# Interface substitutions in a minibinder against a PPOX class F420-dependent oxidoreductase

The target was a PPOX class F420-dependent oxidoreductase from an Actinomycetota bacterium.

Target sequence: MSTTGHIGNEKYVSFTSVKRNGEEVSLPVWIVQLSPSEVAFTSEGNAWKVKRVRANAHVSLQPCDFRGRVLEGSTKVHGTARVVTPQENPQDLATVEKAVKKKYGIVARFVNVSSFLKGVFRRQESNDAAIIVRLSL

Starting minibinder sequence: SDNLTEEEQEERAREVLGQIVAIEERYPGVDAQLMEDPEGNIVISVEYEDDDGNSIARFYTMSPRTARIFNRLAREYARRRAAQ

The two are predicted to dock like this:
Amino acid sequence: MSTTGHIGNEKYVSFTSVKRNGEEVSLPVWIVQLSPSEVAFTSEGNAWKVKRVRANAHVSLQPCDFRGRVLEGSTKVHGTARVVTPQENPQDLATVEKAVKKKYGIVARFVNVSSFLKGVFRRQESNDAAIIVRLSL
Amino acid sequence: SDNLTEEEQEERAREVLGQIVAIEERYPGVDAQLMEDPEGNIVISVEYEDDDGNSIARFYTMSPRTARIFNRLAREYARRRAAQ
């Protein structure tokens, strides 16, 4: 099967994770394809979506616009997420960061996403994270 | 396109930075992402949970030129706070 039309080729996807009470939270995120079965995006390590993924790895992705409004006619893709950090898996984190910078060229002018966020939030380098989703294909 | 003077661009960038810093100082777990709208503007998506536990997303749109000023101001802000 061709990778053309892969969810990882979308500009933005609505990433859905689950609160402890079962409520779903959907947010627009960048997305990159790591392999036929895995996609990823970067996040702050202390973000609520990271906490939700650590507590419940079942997630879903759906093509959306930059505000998170799902595209008409699109379908949801389910998956299992894991969190990577500089402490837990620095090679996977670096791979995701590089792929995000390559795909989203306009932001390359800001060095990289984590440096920009550190400027605003006074965060240590060690707070960087990525979420890697193994797709249920 | 952005028709703002350089002074107006800086004022907008400072306003956006101030609002984001206020959110970050008030709420734990704040996350931000850079995105691009269909017109090529830079959008900062700021995500957090409010005091009632609601998931909130706020979007701040700036022209590419204003966003470069914002990035410079954010780095200056971070440097000043680290020196304190």
């Amino acid at each position: 099967m061709s990778t053309t039309g892969h969810i990882g080729n979308e500009k933005y996807v609505s990433f859905t994770s689950v609160k402890r009470n079962g409520e779903e939270v959907s947010l627009p995120v960048w997305i990159v394809q790591l392999s036929p079965s895995e996609v990823a995006f970067t996040s702050e390590g202390n973000a609520w979506k990271v906490k939700r993924v650590r507590a419940n790895a079942h997630v879903s992705l759906q093509p959306c616009d930059f505000r998170g409004r799902v595209l008409e006619g699109s379908t949801k893709v389910h998956g299992t997420a894991r969190v990577v950090t500089p402490q837990e898996n620095p090679q996977d984190l670096a791979t995701v960061e590089k792929a995000v910078k390559k795909k989203y060229g306009i932001v390359a002018r800001f060095v990289n996403v984590s440096s920009f966020l550190k400027g605003v939030f006074r965060r240590q380098e060690s707070n960087d994270a990525a979420i890697i989703v193994r797709l249920s294909l | 396109s952005d028709n703002l003077t350089e002074e107006e661009q800086e004022e907008r960038a400072r306003e956006v930075l101030g609002q984001i810093v206020a959110i970050e100082e008030r709420y734990p777990g704040v996350d931000a992402q850079l995105m691009e709208d269909p017109e090529g503007n830079i959008v900062i998506s700021v995500e957090y949970e409010d005091d009632d536990g609601n998931s909130i997303a706020r979007f701040y749109t700036m022209s590419p030129r204003t966003a470069r000023i914002f990035n410079r101001l954010a780095r200056e802000y971070a440097r000043r706070r680290a020196a304190q």

All structures and changes in binding described here were predicted by computation, and none was measured.

## The charged face of the second strand

The first round tested p.Glu49Phe, which replaced a glutamate on the binder's second strand that lay against target Trp48 and formed a salt bridge with target Arg52. Introduced into the starting design, it was a major setback for predicted binding, and that design remained the reference, the best so far. No reliable arrangement of the complex emerged. Phenylalanine can stack against tryptophan but cannot pair with an arginine's charge, which may explain the loss.

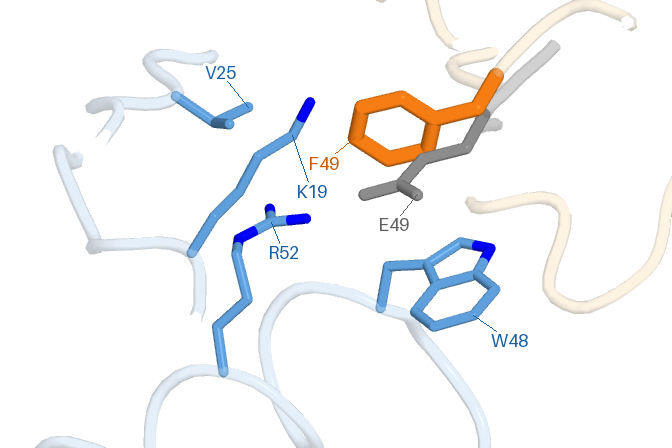
Binder p.Glu49Phe, with the old side chain in gray, the new one in orange, and target Lys19, Val25, Trp48 and Arg52 in blue. Only one of the repeated predictions is pictured each time, with dashes for its possible hydrogen bonds; the text counts only contacts that most of the models share.

The pair p.Glu47Lys/p.Ala67Lys altered binder Glu47, which contacted target Leu27 and paired with target Lys49, and binder Ala67, which grazed target Phe110 from the second helix. Placed in the reference, it shifted predicted binding sharply downward, leaving the binder's position uncertain. Turning a salt bridge into a meeting of two lysines was a plausible cause, although the substitutions were not separated.

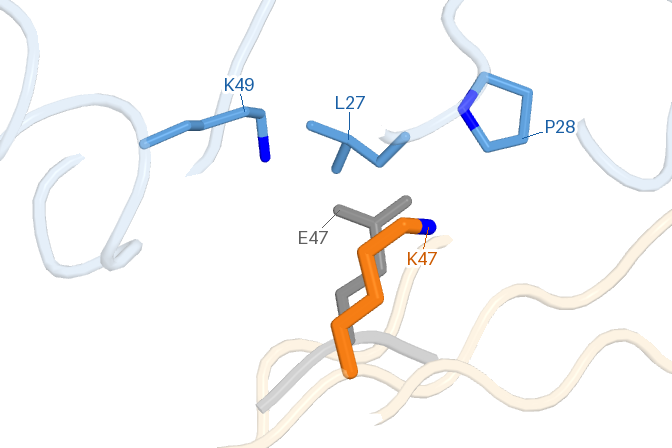
Binder p.Glu47Lys with target Leu27, Pro28 and Lys49.

## The second helix and neighboring sites

The next round concerned p.Arg68Lys, at a second-helix arginine close to the like charge of target Arg109. It did not appreciably change predicted binding and was not retained. The lysine settled against target Phe110, which gained contact with binder Pro64 but lost binder Leu34 and Asn71. With the positive charge conserved, these exchanges may simply have cancelled out.

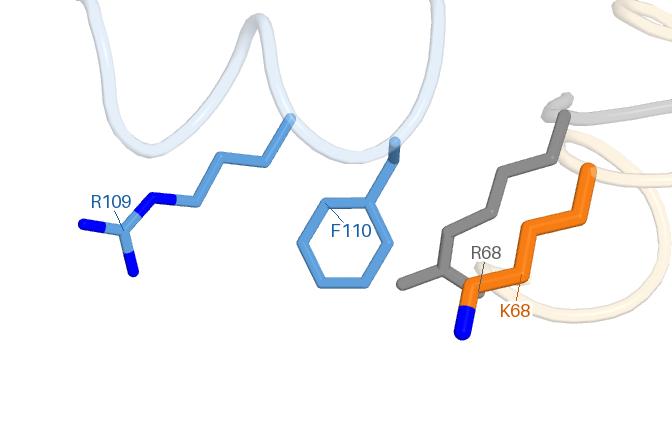
Binder p.Arg68Lys with target Arg109 and Phe110.

In the loop before the binder's first strand, p.Val30Tyr replaced a valine that shared a backbone hydrogen bond with target Arg123. Its introduction was a setback for modelled binding. The tyrosine lay against target Lys118 and Arg122, and although new hydrogen bonds formed nearby, the original one disappeared, as did that between binder Pro28 and target Trp48. The larger ring probably disturbed the seating of the loop.

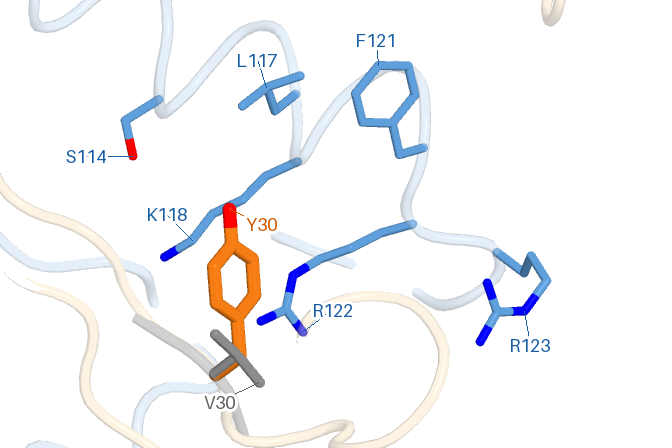
Binder p.Val30Tyr with target residues including Lys118, Phe121, Arg122 and Arg123.

Near the end of the second helix, p.Arg81Lys changed a residue that touched target Arg122 despite their shared charge. Placed in the reference, it left predicted binding about where it was and was set aside. The lysine found no consistent partner, suggesting that the contact between the arginines had offered little net benefit.

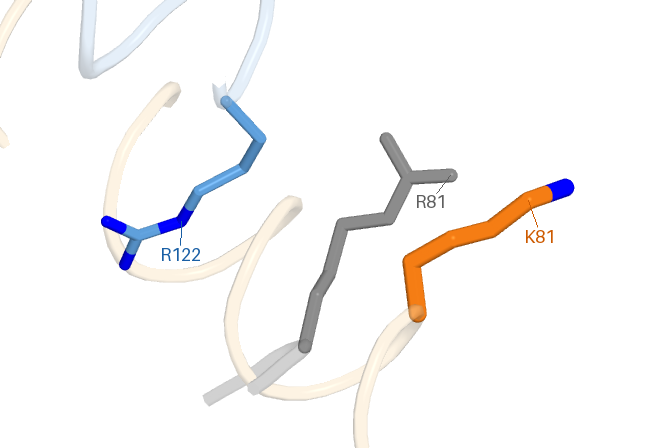
Binder p.Arg81Lys with target Arg122.

The following round examined p.Ala32Trp, at a first-strand alanine that only just reached target Leu117. It made little difference to computed binding and was not kept. The tryptophan contacted that leucine more fully, while binder Asn71 lost target Phe110. The site apparently had room for a large ring without rewarding it.

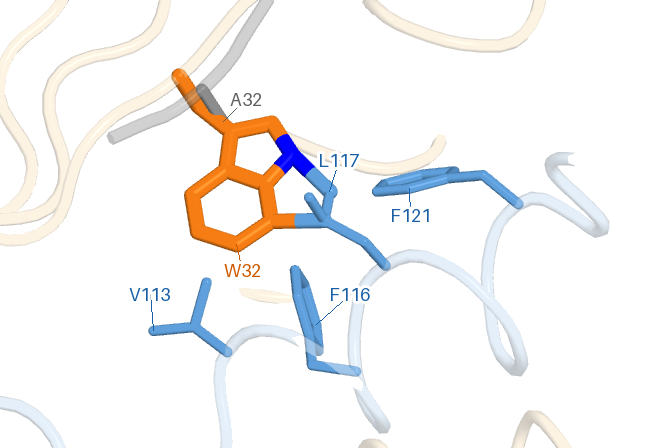
Binder p.Ala32Trp with target Val113, Phe116, Leu117 and Phe121.

The pair p.Glu49Lys/p.Asn71Leu reversed the binder's charge beside target Trp48 and Arg52 and replaced a second-helix asparagine resting on target Phe110. Introduced together, the substitutions were a severe setback for predicted binding, and no dependable contacts could be assigned. The leucine's share was unknown, but both variants lacking binder Glu49 had fared badly, consistent with a need for an acid opposite target Arg52.

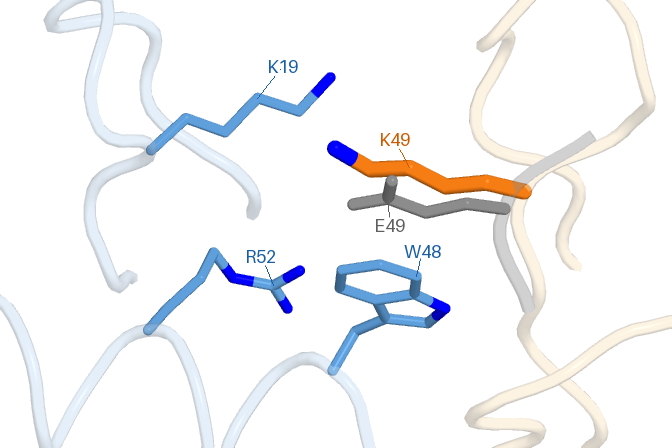
Binder p.Glu49Lys, superimposed on the pose of the reference, with target Lys19, Trp48 and Arg52.

## The first strand and the following loop

On the first strand, p.Met35Phe replaced a methionine nestled among target Tyr12, Pro28 and Phe66. Placed in the reference, it left modelled binding essentially unchanged and was not adopted. The ring kept target Tyr12 and Pro28 and traded Phe66 for Val29 and Trp30, while binder Asp31 lost its hydrogen bond to the backbone of target Glu44. Gains and losses appeared to balance.

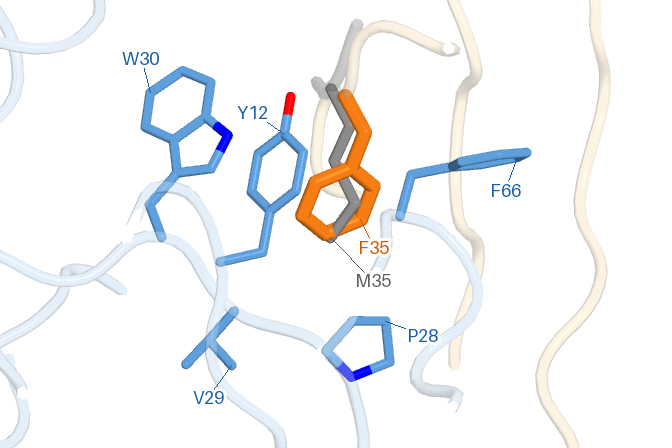
Binder p.Met35Phe with target Tyr12, Pro28, Val29, Trp30 and Phe66.

Next came p.Gln33Val on the same strand, where the glutamine hydrogen-bonded to the backbone of target Pro28 and touched target Val29. It greatly weakened predicted binding. The valine merely brushed target Lys49, and the binder shifted, losing the bond from its Asp31 to target Glu44 and the salt bridge from its Glu49 to target Arg52. Valine suits strands, but its short, nonpolar side chain could not supply a hydrogen bond that probably helped align this one.

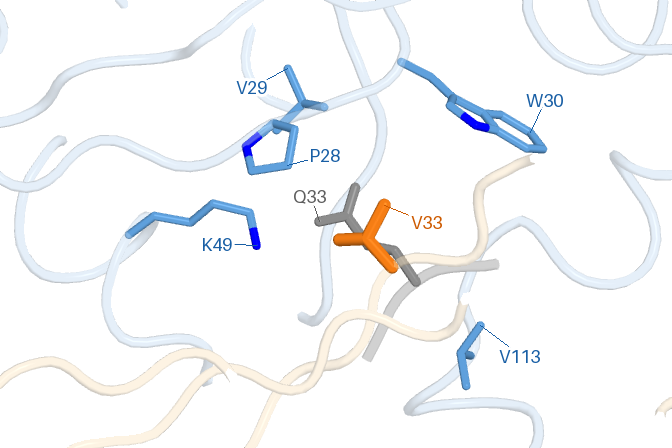
Binder p.Gln33Val with target residues including Pro28, Val29, Trp30 and Lys49.

In the loop after this strand, p.Pro38Arg removed a proline that lay against target Phe66. Introduced into the binder, it was a setback for computed binding. The arginine made no lasting contact, so the proline had probably contributed both a compact nonpolar surface and a constrained loop shape.

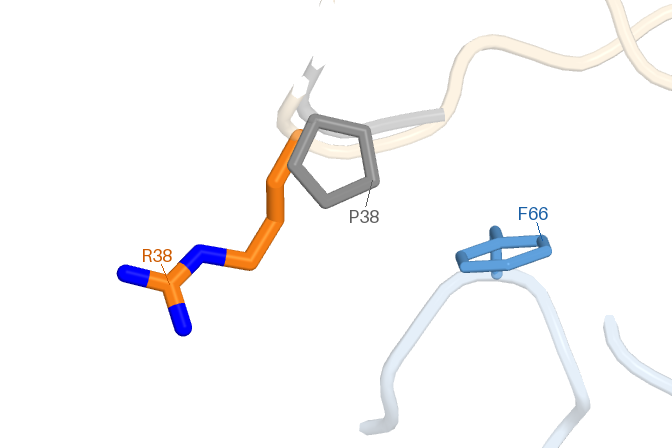
Binder p.Pro38Arg with target Phe66.

## The first helix and the surface around target Phe121

On the binder's first helix, p.Glu24Gly removed a side chain that rested on target Phe121. Placed in the reference, which was still the starting design, it shifted predicted binding favorably, and the variant became the new reference. The glycine only skimmed target Val120, Phe121 and Arg123, but binder Ile20 and Val21 now reached target Phe116, and binder Asp31 gained a hydrogen bond to target Ser43. Although glycine usually destabilizes helices, removing a long, charged side chain may have let the neighboring nonpolar surfaces close together.

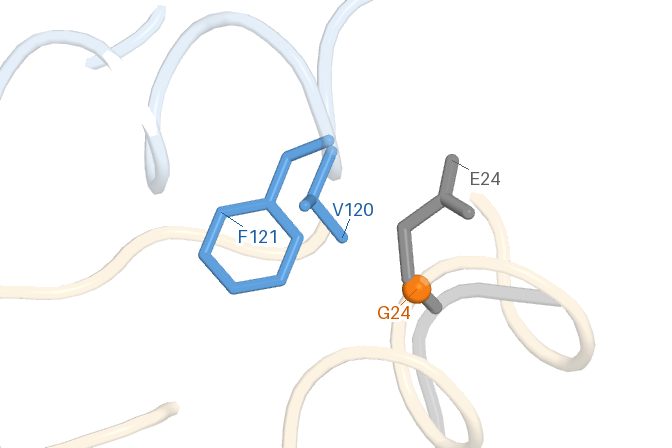
Binder p.Glu24Gly with target Val120 and Phe121.

The subsequent round combined p.Gly24Tyr/p.Val30Leu, replacing that lightly engaged glycine and the loop valine, which now lay against target Phe121. The pair hurt predicted binding. The tyrosine contacted target Phe121 and Arg123, while the leucine scarcely reached target Glu44 and Asn46. Binder Ile20 lost target Phe121, and the hydrogen bonds to target Trp48 and Ser43 disappeared. Added bulk at either position could have been responsible.

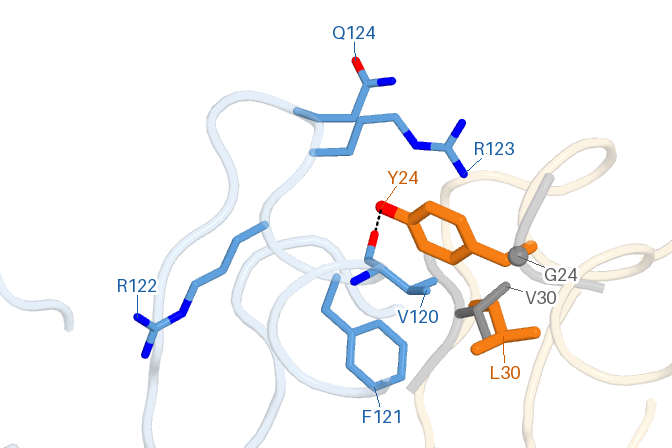
Binder p.Gly24Tyr/p.Val30Leu with target residues including Val120, Phe121, Arg122 and Arg123.

The pair p.Gly24Leu/p.Tyr27Gln changed the same glycine together with a loop tyrosine that had no regular partner on the target. Its introduction was a large setback for modelled binding. The leucine lay on target Phe121, but the binder moved, and its Ile20, Val30 and Ala32 all lost that ring. A bulky residue at binder position 24 may have competed with these neighbors, an interpretation that fitted glutamate, tyrosine and leucine alike, although the last two were never tested alone.

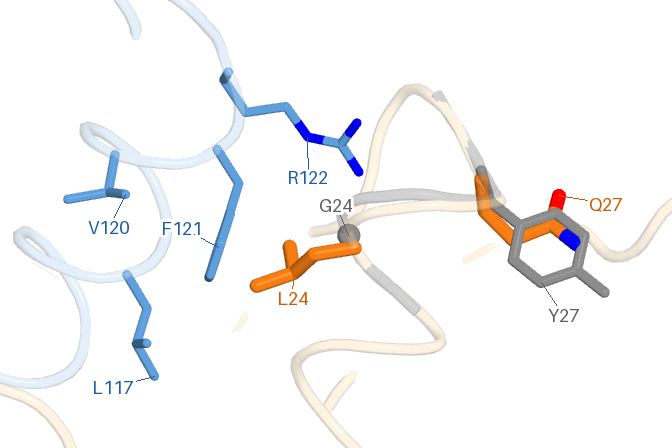
Binder p.Gly24Leu/p.Tyr27Gln with target Leu117, Val120, Phe121 and Arg122.

## Nonpolar contacts across the sheet and helices

On the first strand, p.Ala32Phe enlarged an alanine that by now contacted target Leu117 and Phe121. Placed in the reference, it left predicted binding much as it was and was not retained. The ring kept both partners and added target Glu44 and Lys118, but binder Met35 lost target Pro28 and binder Asn71 lost a backbone hydrogen bond with target Asn112. As with tryptophan, local gains seemed to be offset elsewhere.

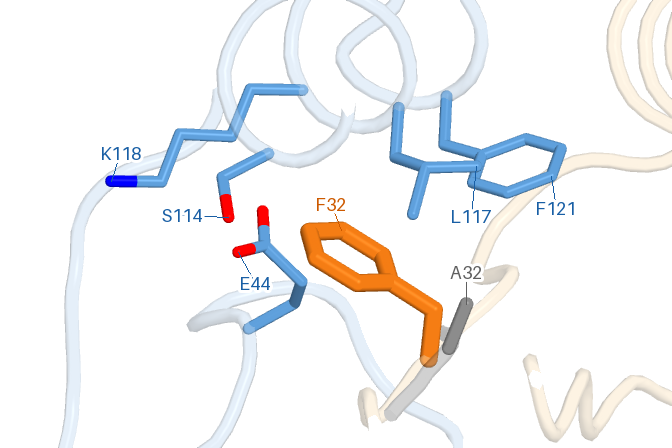
Binder p.Ala32Phe with target Glu44, Ser114, Leu117, Lys118 and Phe121.

The next substitution, p.Met35Leu, again concerned the methionine among target Tyr12, Pro28 and Phe66. It severely weakened computed binding. Leucine retained only target Tyr12, and the salt bridge between binder Glu47 and target Lys49 was lost. Since phenylalanine had been tolerated in the starting design, the site probably required a reach that the shorter, branched leucine lacked.

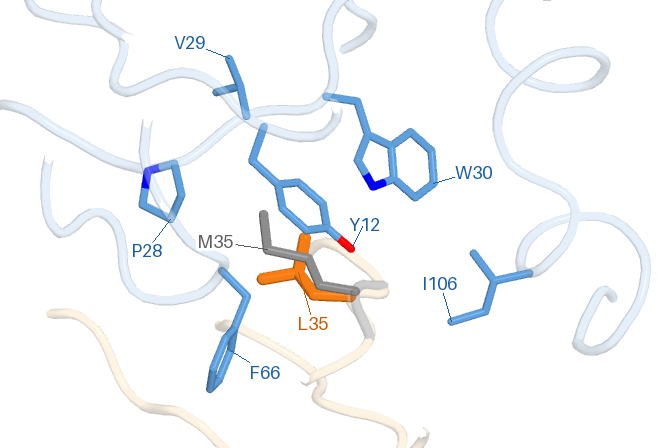
Binder p.Met35Leu with target residues including Tyr12, Pro28 and Phe66.

The substitution p.Arg68Lys then recurred in the Gly24 binder, where the arginine made only glancing contact with target Phe110. Introduced here, it was neutral for predicted binding and was not kept. The lysine touched the same ring just as lightly, suggesting a peripheral position where either basic residue would serve.

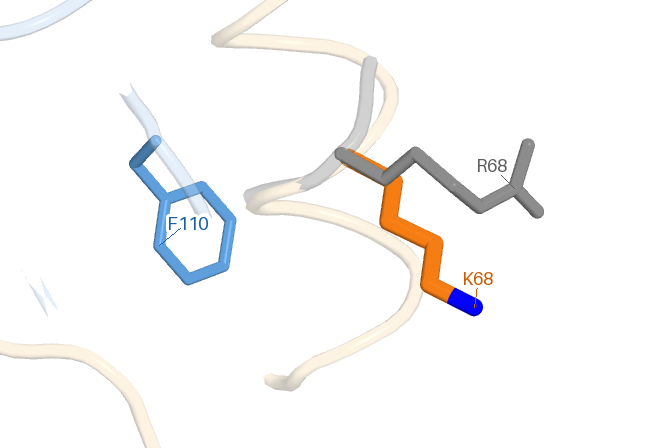
Binder p.Arg68Lys with target Phe110.

The pair p.Ser45Met/p.Ala67Met replaced a second-strand serine without a consistent target contact and the second-helix alanine, now resting on target Phe110. Placed in the reference, it shifted predicted binding favorably, and both substitutions were carried forward with p.Glu24Gly. Binder Met45 reached target Pro28, binder Met67 spanned target Phe110 and Val113, and binder Gln33 gained target Trp30. The long, flexible side chains probably filled space beside nonpolar surfaces, outweighing a lost contact with target Leu117 and a lost hydrogen bond with target Asn112. Neither methionine could be credited individually.

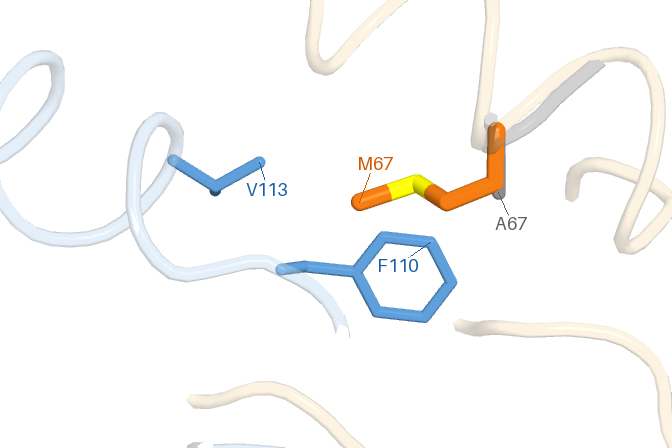
Binder p.Ala67Met with target Phe110 and Val113.

The following round tested p.Thr66Ala/p.Asn71Gln on the second helix. The threonine had no stable target partner, whereas the asparagine touched target Phe110, Asn112 and Val113 and hydrogen-bonded to the backbone of the latter two. The pair hardly changed modelled binding and was not adopted. The glutamine gave up target Val113 but kept Phe110 and formed hydrogen bonds with Asn112, so the longer amide apparently played a similar role.

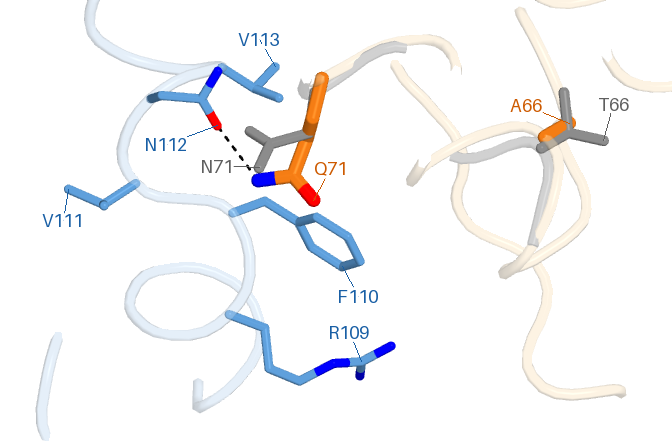
Binder p.Thr66Ala/p.Asn71Gln with target residues including Phe110, Asn112 and Val113.

On the first helix, p.Leu17Ile/p.Arg26Gln altered a leucine lying against target Phe116 and an arginine with no persistent target contact. Introduced together, the substitutions were neutral for predicted binding, and the reference stood. The isoleucine preserved the leucine's contact, the glutamine grazed target Arg123, and binder Asn71 regained a backbone hydrogen bond with target Asn112. Either aliphatic isomer seemed able to cover the target's ring.

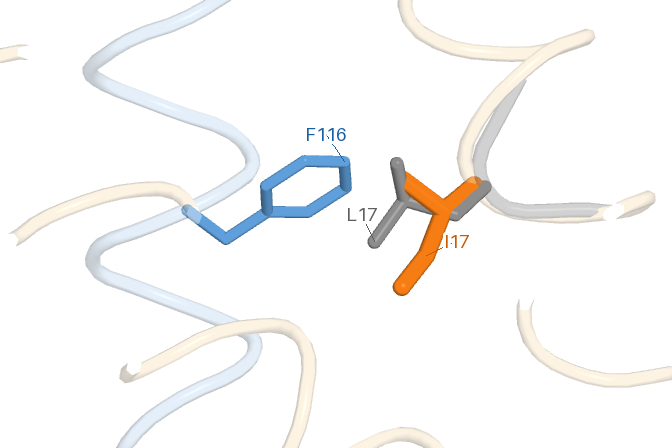
Binder p.Leu17Ile with target Phe116.

## The interface as a whole

The best design overall carried p.Glu24Gly/p.Ser45Met/p.Ala67Met. Its predicted binding was far better than that of the starting design, and its interface was modelled with confidence.

Final minibinder sequence: SDNLTEEEQEERAREVLGQIVAIGERYPGVDAQLMEDPEGNIVIMVEYEDDDGNSIARFYTMSPRTMRIFNRLAREYARRRAAQ

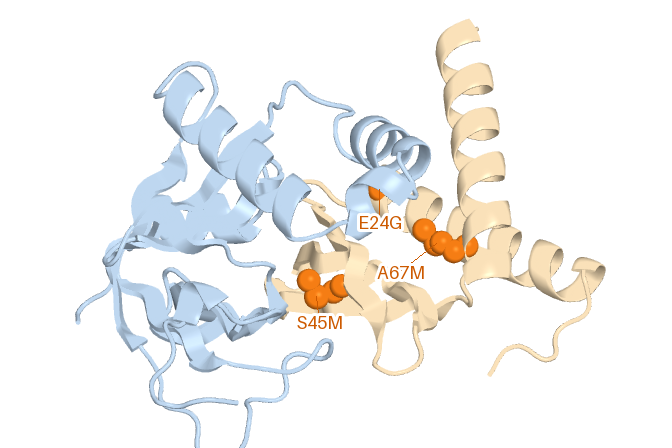
The whole final complex, with the target in pale blue, the binder in pale orange and the side chains that differ from the start as orange spheres.

The predictions favored a binder whose sheet supplied well-placed polar groups. Binder Asp31 and Glu47 paired with target Lys49, binder Glu49 paired with target Arg52, and binder Gln33 hydrogen-bonded to the backbone of target Pro28 and Trp30. Binder Glu36 added salt bridges to target Lys11 and Arg109, although neither it nor Asp31 was varied. Beside these groups, the surface formed by target Tyr12, Pro28 and Phe66 favored methionine or phenylalanine at binder position 35 and proline at 38.

The target's nonpolar stretch from Phe110 to Phe121 favored close hydrophobic cover, provided by binder residues including Leu17, Ile20, Val21, Val30, Met67 and Phe70. The predictions preferred glycine at binder position 24, accepted either amide at 71, and rewarded methionines at 45 and 67 as a pair. Larger rings at binder position 32 and lysine at 68 or 81 brought no predicted gain.

The changes that the predictions disfavored were loss of the acid at binder position 49, valine at 33, leucine at 35, arginine at 38 and tyrosine at 30. Paired substitutions also argued, less directly, against a positive charge at binder position 47 and against restoring bulk at 24.